# Designing a minibinder for a Rhodobacterales DUF1127 domain-containing protein

Target sequence (possibly one domain of the protein): MAITRSNSGLDAVFDAGRTFFNQKMDHMRRAQAKRRVYRATYHEFSVLTDRDLKDLGIPRSNIKRLAMEAAYGC

Starting binder, 72 residues: QNEEERQEIEELIEEIKELAPKLSSSLADRLYFRAERAAKRRSPRAALRFLRNILRVLRIILAQQEEQKKQN

Co-folded model of the target and the binder:
């Protein structure tokens, strides 16, 4: 966007609003990406058979915790 | 035909052993030490299906870890 020759106060307010909106959008985008990782990880472990999970030492009840750890680090 | 499946199984196991230590997850040790043994308890077709699913999970998690590093 071309900056006009208008006063700098309006340009500064406009730029601040755009920056704040972009920061909020980036935060939401990152949160959505983590949710996608959670769902994808949960799904891929959920389609494993009970035997597969047993052999890996993963109780089916732990799949949620493992997917949370993968997506969010906790 | 069976030799191609066995070779692919070995390649998948090798890839899992390469990728699993890169995980920041409690899964790393389990996948490094257990996936090969679990695959050997199965027919070649079942082993391929199992290992491909494991790699899909590994790649999803590693991609997320790399993305988080760039944003921090």
């Amino acid at each position: 966007m071309a900056i006009t020759r208008s006063n700098s106060g309006l340009d500064a307010v406009f730029d601040a609003g755009r920056t704040f909106f972009n920061q909020k959008m980036d935060h939401m985008r990152r949160a959505q990406a983590k949710r996608r990782v959670y769902r994808a990880t949960y799904h891929e472990f959920s389609v494993l058979t009970d035997r597969d999970l047993k052999d890996l030492g993963i109780p089916r009840s732990n799949i949620k915790r493992l997917a949370m750890e993968a997506a969010y680090g906790c | 035909q069976n030799e191609e499946e066995r070779q692919e199984i070995e390649e998948l196991i090798e890839e899992i052993k390469e990728l699993a230590p890169k995980l920041s997850s409690s899964l790393a040790d389990r996948l490094y030490f257990r996936a090969e043994r679990a695959a050997k308890r199965r027919s070649p077709r079942a082993a391929l299906r199992f290992l491909r699913n494991i790699l899909r999970v590994l790649r999803i998690i590693l991609a997320q870890q790399e993305e988080q590093k760039k944003q921090n």

The site on the target is mostly helical, with nonpolar F45, L48 and L56 lying among acidic E44, D52 and D55. The binder meets it with helix 2, helix 3 and the loop between them. All structures and outcomes here are computed, and none has been checked by experiment.

Each candidate is made from and compared with the parent sequence, the best design so far. Residues belong to the binder unless marked as the target's.

## Candidate 1

Problem: How do S25K, R34Q and R41K change affinity for the target?

Solution: They probably lower it sharply. In the parent sequence, loop residue S25 grazes target E69, while on helix 2, R34 rests on target L56 and R41 forms a salt bridge with target D55. The candidate has no reliable pose, so the cause is unclear, and it is dropped.

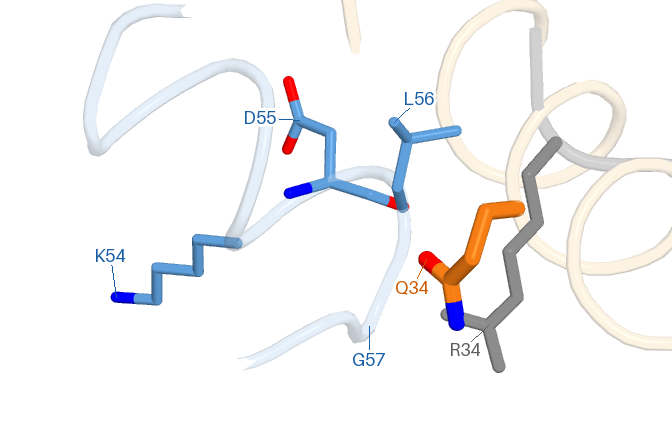
R34Q is shown near target D55 and L56, with the old side chain gray, the new one orange and target residues blue. These views use one predicted model apiece and draw its polar contacts as dashes; the text counts only contacts that most of the models share.

## Candidate 2

Problem: Should I expect L27D, R30I and R34N to leave binding intact, or change it?

Solution: Expect a change for the worse. On helix 2, D27 loses the leucine's contacts with target F45, I58 and L66, and neighboring S26 stops hydrogen bonding to target E69. I30 removes a positive charge near target R65, and N34 adds a hydrogen bond to the backbone of target L56, but these apparently do not compensate. The parent sequence stays.

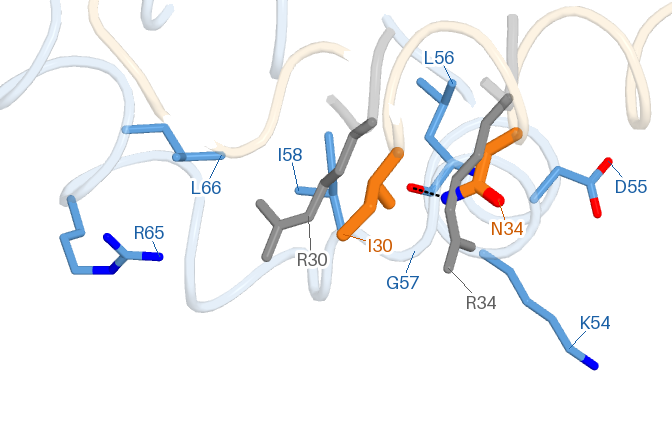
R34N and R30I are shown with target L56, I58, R65 and L66.

## Candidate 3

Problem: Is the A38S, V57I, Q64M variant predicted to strengthen or weaken binding?

Solution: It is predicted to strengthen it. On helix 2, S38 keeps the alanine's contact with target D55 and adds a hydrogen bond. On helix 3, the larger I57 still touches target E44 and F45 and now reaches target L48, while M64 lies against target V37 as glutamine did.

Target L56 trades L31 for I54, and S26 lets go of target E69. A hydroxyl beside an acid and fuller nonpolar packing could both help, though neither is tested alone. This becomes the parent sequence.

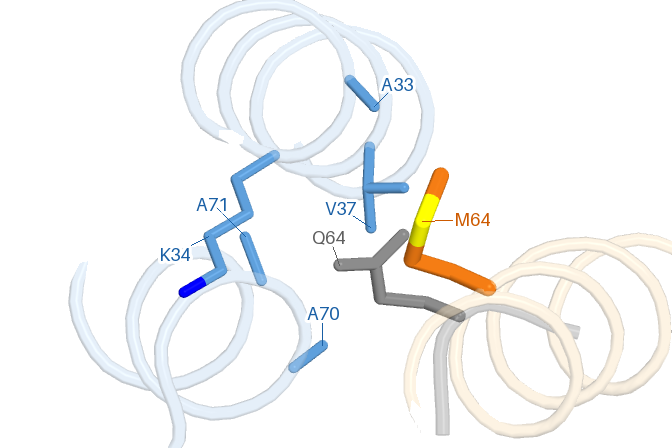
Q64M is shown with target V37, A70 and A71.

## Candidate 4

Problem: How do R34Y, R42Q and F50V change affinity for the target?

Solution: They probably lower it greatly. In the parent sequence, R34 touches target L56, loop residue R42 forms salt bridges with target D52 and D55, and F50 on helix 3 covers target D52 and L56. Losing both charge and aromatic bulk may explain why no convincing complex emerges. Nothing is carried forward.

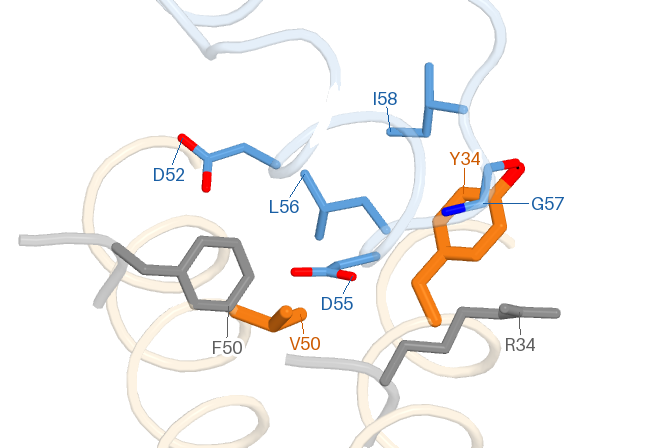
R34Y and F50V are shown with target D52, D55 and L56.

## Candidate 5

Problem: Should I expect L27D, R34N and F50L to leave binding intact, or change it?

Solution: Expect it to become much worse. D27 gives up contact with target L66, and L50 still meets target D52 but no longer target L56. N34 gains a hydrogen bond to that leucine's backbone, while S38 loses its bond to target D55. Leucine may be too small to replace F50. The parent sequence stands.

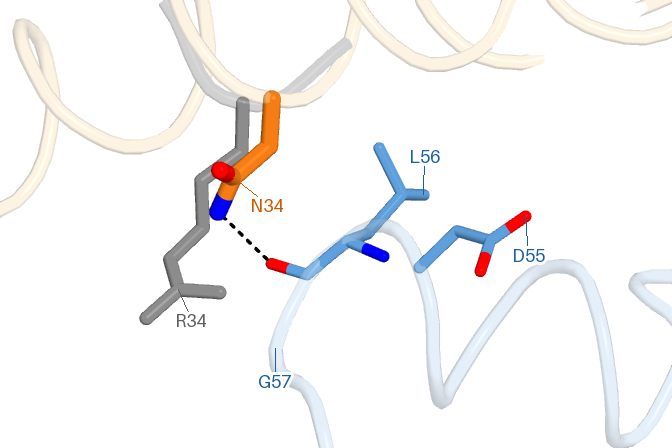
R34N is shown beside target D55, L56 and G57.

## Candidate 6

Problem: Is the R41K, R42K, R56L variant predicted to strengthen or weaken binding?

Solution: It is predicted to weaken it greatly. K42 preserves the salt bridges to target D52 and D55, but K41 no longer pairs with target D55, and L56 on the binder's helix 3 touches target E44 without the arginine's salt bridge. The S38 hydrogen bond and the contact of I61 with target A70 also go. Poorer pairing with the target's acids may contribute, and the candidate is discarded.

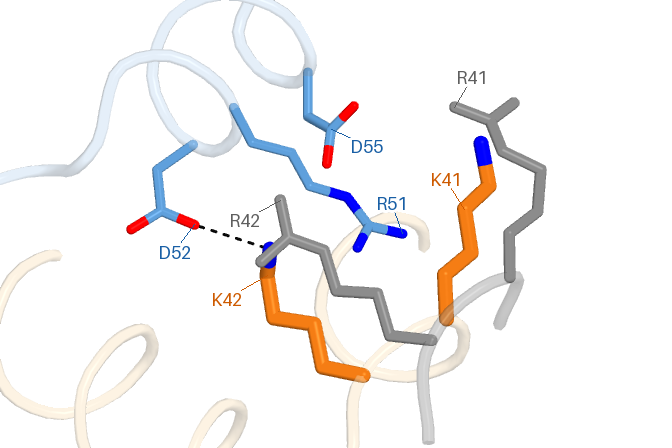
R42K and R41K are shown with target R51, D52 and D55.

## Candidate 7

Problem: How do S25R, L27F and R42S change affinity for the target?

Solution: They probably lower it steeply. In the parent sequence, S25 brushes target E69 and L27 contacts target L66. Short, neutral serine cannot reproduce the R42 salt bridges, a plausible cost, although the candidate's placement is too uncertain to show new contacts. It is set aside.

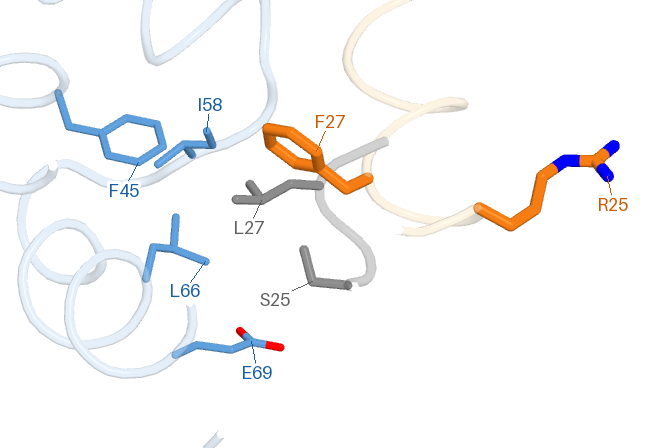
L27F and S25R are overlaid on the parent sequence's pose near target F45, I58, L66 and E69.

## Candidate 8

Problem: Should I expect R34P, E36K and I61M to leave binding intact, or change it?

Solution: Expect it to stay about the same. P34 keeps the contact with target L56, M61 keeps that with target A70, and position 36 on helix 2 has no stable partner before or after. L31 regains target L56, while L27 leaves target L66 and N53 leaves target L48. Proline often disrupts helices, yet no net penalty appears. The parent sequence is retained.

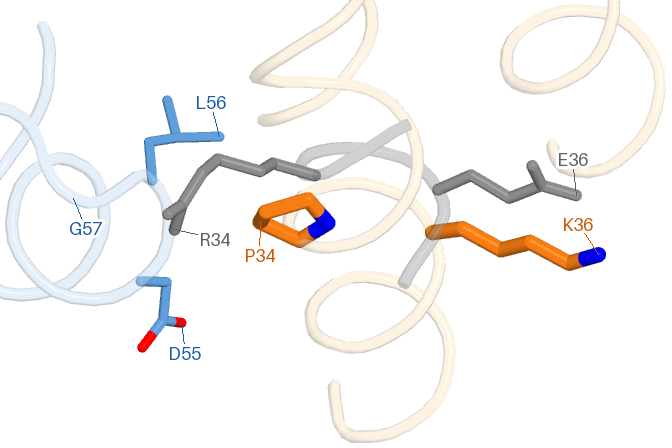
R34P and E36K are shown with target D55, L56 and G57.

## Candidate 9

Problem: Is the S25H, R30F, Q68L variant predicted to strengthen or weaken binding?

Solution: It is predicted to weaken it substantially. H25 finds no lasting partner, F30 settles against target I58 and L66 where arginine only skimmed the surface, and L68 on helix 3 trades a hydrogen bond to the backbone of target A71 for contact with target A33 and K34. Elsewhere, I60 leaves target A40, and hydrogen bonds form to target E69. These mixed changes do not explain so large a decline. The parent sequence stays.

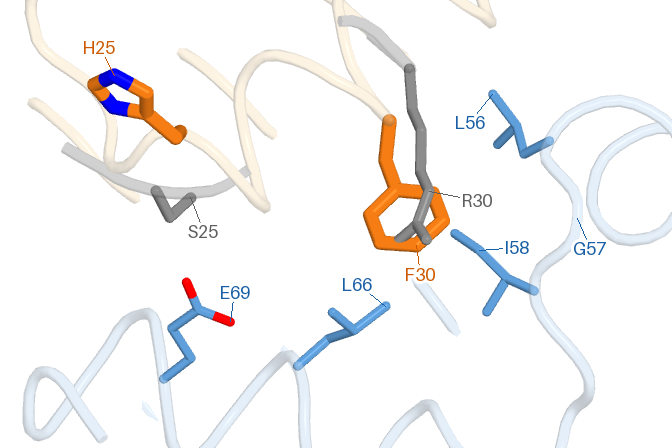
R30F and S25H are shown with target I58, L66 and E69.

## Candidate 10

Problem: How do S38Y, F50H and I57F change affinity for the target?

Solution: They probably lower it severely, and no dependable pose is found. Large rings replace S38, which bonds to target D55, and I57, which fits against target E44, F45 and L48. Crowding is possible, and polar histidine may suit target L56 less well than F50 does. None is kept.

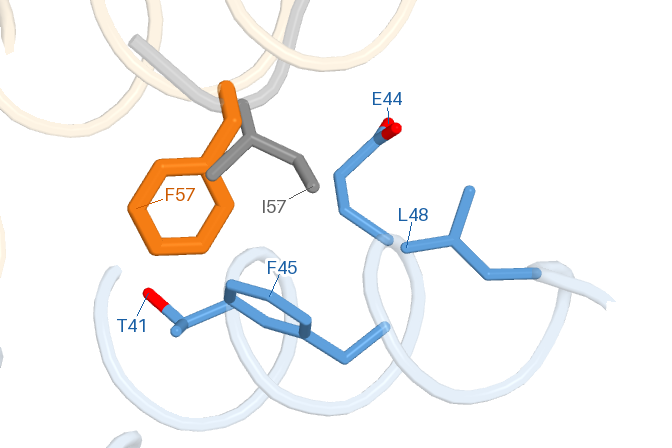
I57F is shown among target T41, E44, F45 and L48.

## Candidate 11

Problem: Should I expect S25K, R34M and F50V to leave binding intact, or change it?

Solution: Expect a large change for the worse. S25 is peripheral in the parent sequence, but R34 and F50 both lean on target L56. Valine may lack the ring's reach, as in candidate 4, though without a trustworthy pose this remains an inference. The parent sequence is unchanged.

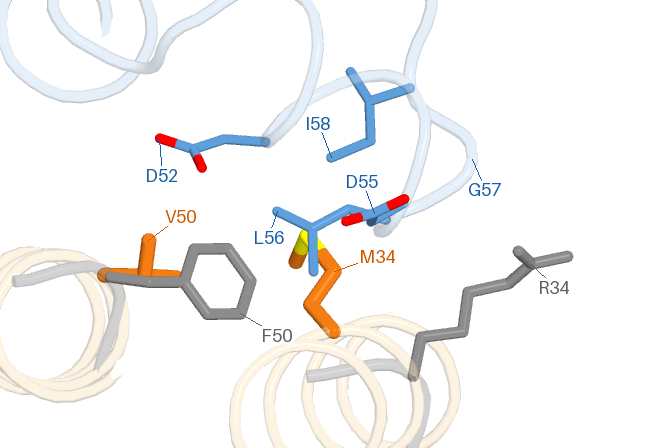
R34M and F50V are overlaid on the parent sequence's pose near target D52 and L56.

## Candidate 12

Problem: Is the L27K, R49L, Q68E variant predicted to strengthen or weaken binding?

Solution: It is predicted to weaken it sharply. In the parent sequence, L27 meets target L66, R49 on helix 3 forms a salt bridge with target D52, and Q68 bonds to the backbone of target A71. Losing the R49 charge may matter, but the candidate cannot be placed reliably. It is dropped.

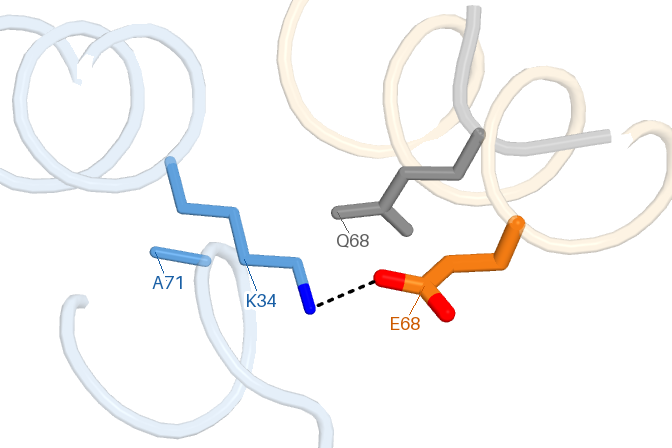
Q68E is shown with target K34 and A71.

## Candidate 13

Problem: How do L27E, R34Q and M64Q change affinity for the target?

Solution: They probably raise it. The restored Q64 still touches target V37 and adds a hydrogen bond to the backbone of target A71, which suits its amide. Q34 maintains contact with target L56. However, E27 leaves target L66 and S38 loses its hydrogen bond, so the contacts explain the gain only partly.

This becomes the parent sequence. Its success suggests that L27 is dispensable and that R34Q need not be the culprit in candidate 1.

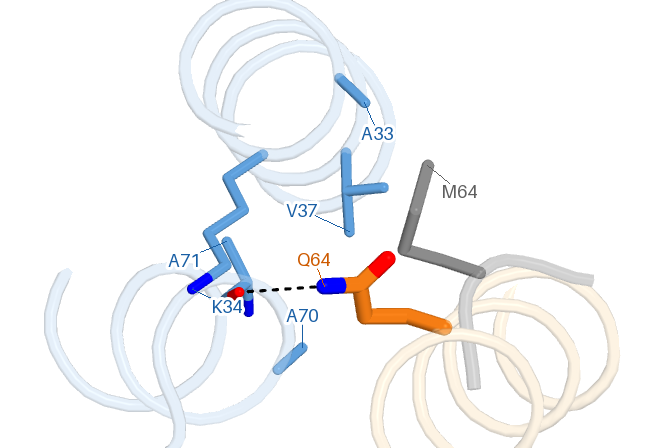
M64Q is shown with target V37, A70 and A71.

## Candidate 14

Problem: Should I expect S26P, R42Q and N53T to leave binding intact, or change it?

Solution: Expect it to become far worse, with no credible pose. S26 has no regular partner in the parent sequence, while N53 on helix 3 touches target L48. Neutral Q42 cannot form salt bridges with target D52 and D55, making it a suspect, though the other substitutions may contribute. The parent sequence stands.

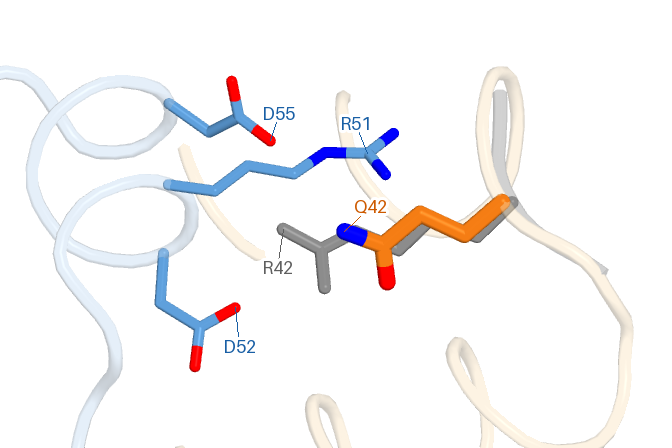
R42Q is overlaid on the parent sequence's pose beside target R51, D52 and D55.

## Candidate 15

Problem: Is the R42K, F50V, Q64W variant predicted to strengthen or weaken binding?

Solution: It is predicted to weaken it greatly. K42 keeps the positive charge, but V50 removes the ring that covers target D52 and L56, and bulky W64 replaces the amide near target V37 and A71. A poorer shape match is plausible, although the new contacts are unresolved. Nothing is carried forward.

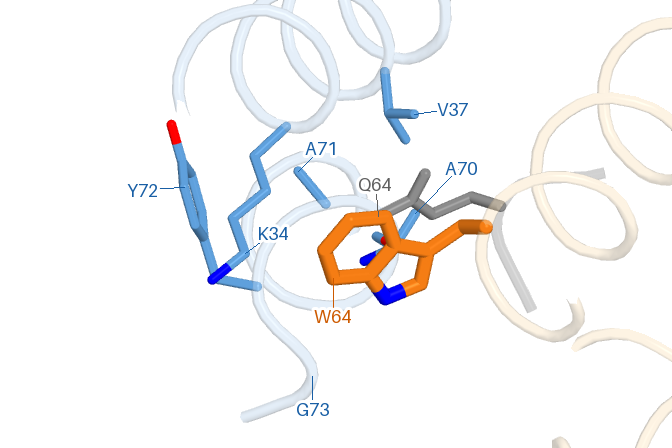
Q64W is shown with target K34, V37, A71 and Y72.

## Candidate 16

Problem: How do I54L, I57V and Q64I change affinity for the target?

Solution: They probably lower it drastically. Along helix 3 of the parent sequence, I54 meets target L56, I57 reaches target L48, and Q64 bonds to target A71. The substitutions respectively alter branching, shorten a side chain and remove an amide. Modest changes may add up, but no firm pose shows how. The parent sequence stays.

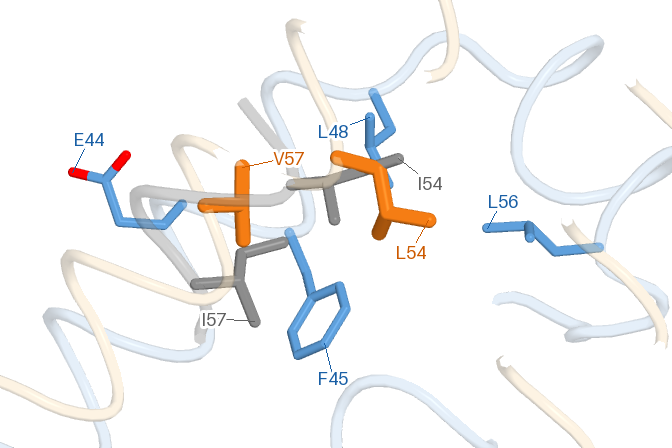
I57V and I54L are shown with target E44, F45, L48 and L56.

## Candidate 17

Problem: Should I expect P21E, R41D and Q68E to leave binding intact, or change it?

Solution: Expect a change for the better. Q68 only grazes target A71 and Y72, whereas E68 forms a salt bridge with target K34. D41 gives up the salt bridge to target D55 and lightly touches target R51, while position 21 on helix 1 stays out of steady contact. L31 regains target L56, and S38 again bonds to target D55.

Better charge matching may help, although Q68E also appears in unsuccessful candidate 12 and cannot take sole credit. This becomes the parent sequence.

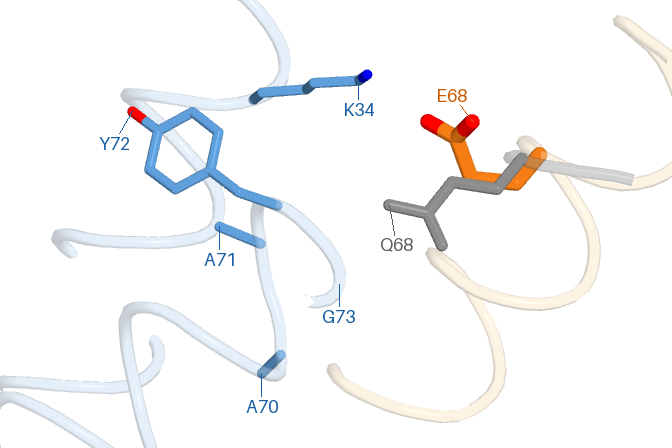
Q68E is shown with target K34, A71 and Y72.

## Candidate 18

Problem: Is the L31I, D41R, R42Q variant predicted to strengthen or weaken binding?

Solution: It is predicted to weaken it. On helix 2, I31 only skims target L56, and R41 sits near positive target R51 without recovering its former salt bridge. Q42 loses the salt bridges to target D52 and D55. Looser packing, repulsion and lost attraction may all contribute. The parent sequence is retained.

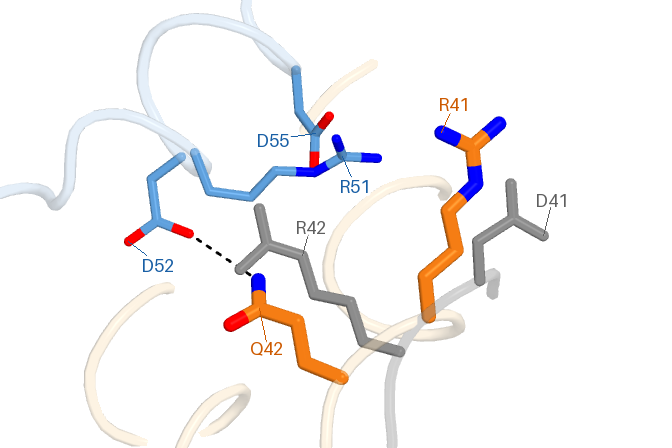
R42Q and D41R are shown with target R51, D52 and D55.

## The best design

Candidate 17 is the best overall: QNEEERQEIEELIEEIKELAEKLSSSEADRLYFQAERSAKDRSPRAALRFLRNILRILRIILAQQEEEKKQN

It carries P21E, L27E, R34Q, A38S, R41D, V57I and Q68E. Its interface is modelled with confidence, and its predicted binding is far better than that of the starting binder.

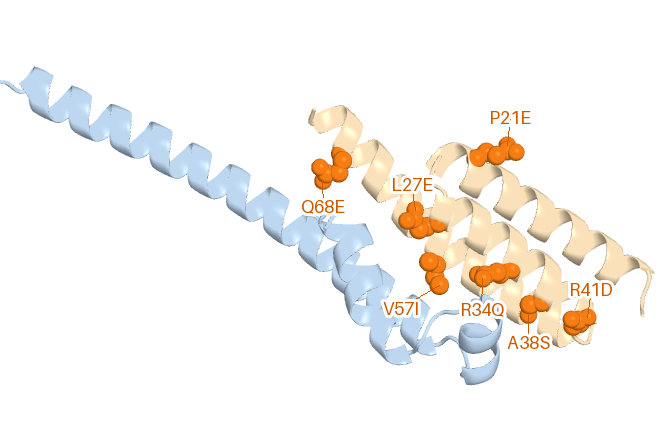
The final complex is shown with the target pale blue, the binder pale orange and side chains that differ from the start as orange spheres.

## What this target wants from a binder

Because the substitutions come in groups, preferences at single positions are inferences.

At target D52 and D55, the predictions favor arginine at binder position 42 and a small hydrogen bond donor, serine, at 38. They also favor opposite charges elsewhere, with R56 facing target E44 and E68 facing target K34.

Over the target's F45, L48 and L56, they favor aromatic F50 and branched I54 and I57, supported by L31 and N53. Farther along helix 3, nonpolar I60 and I61 and polar Q64 cover the target's A40, A70 and V37. Positions 27, 34 and 41 appear more flexible, since each changes in an improved design.

The predictions argue against replacing R42 or F50, as every candidate that does so fares worse. They also discourage, on thinner evidence, large rings at 38, 57 or 64 and removing the positive charge at 49 or 56.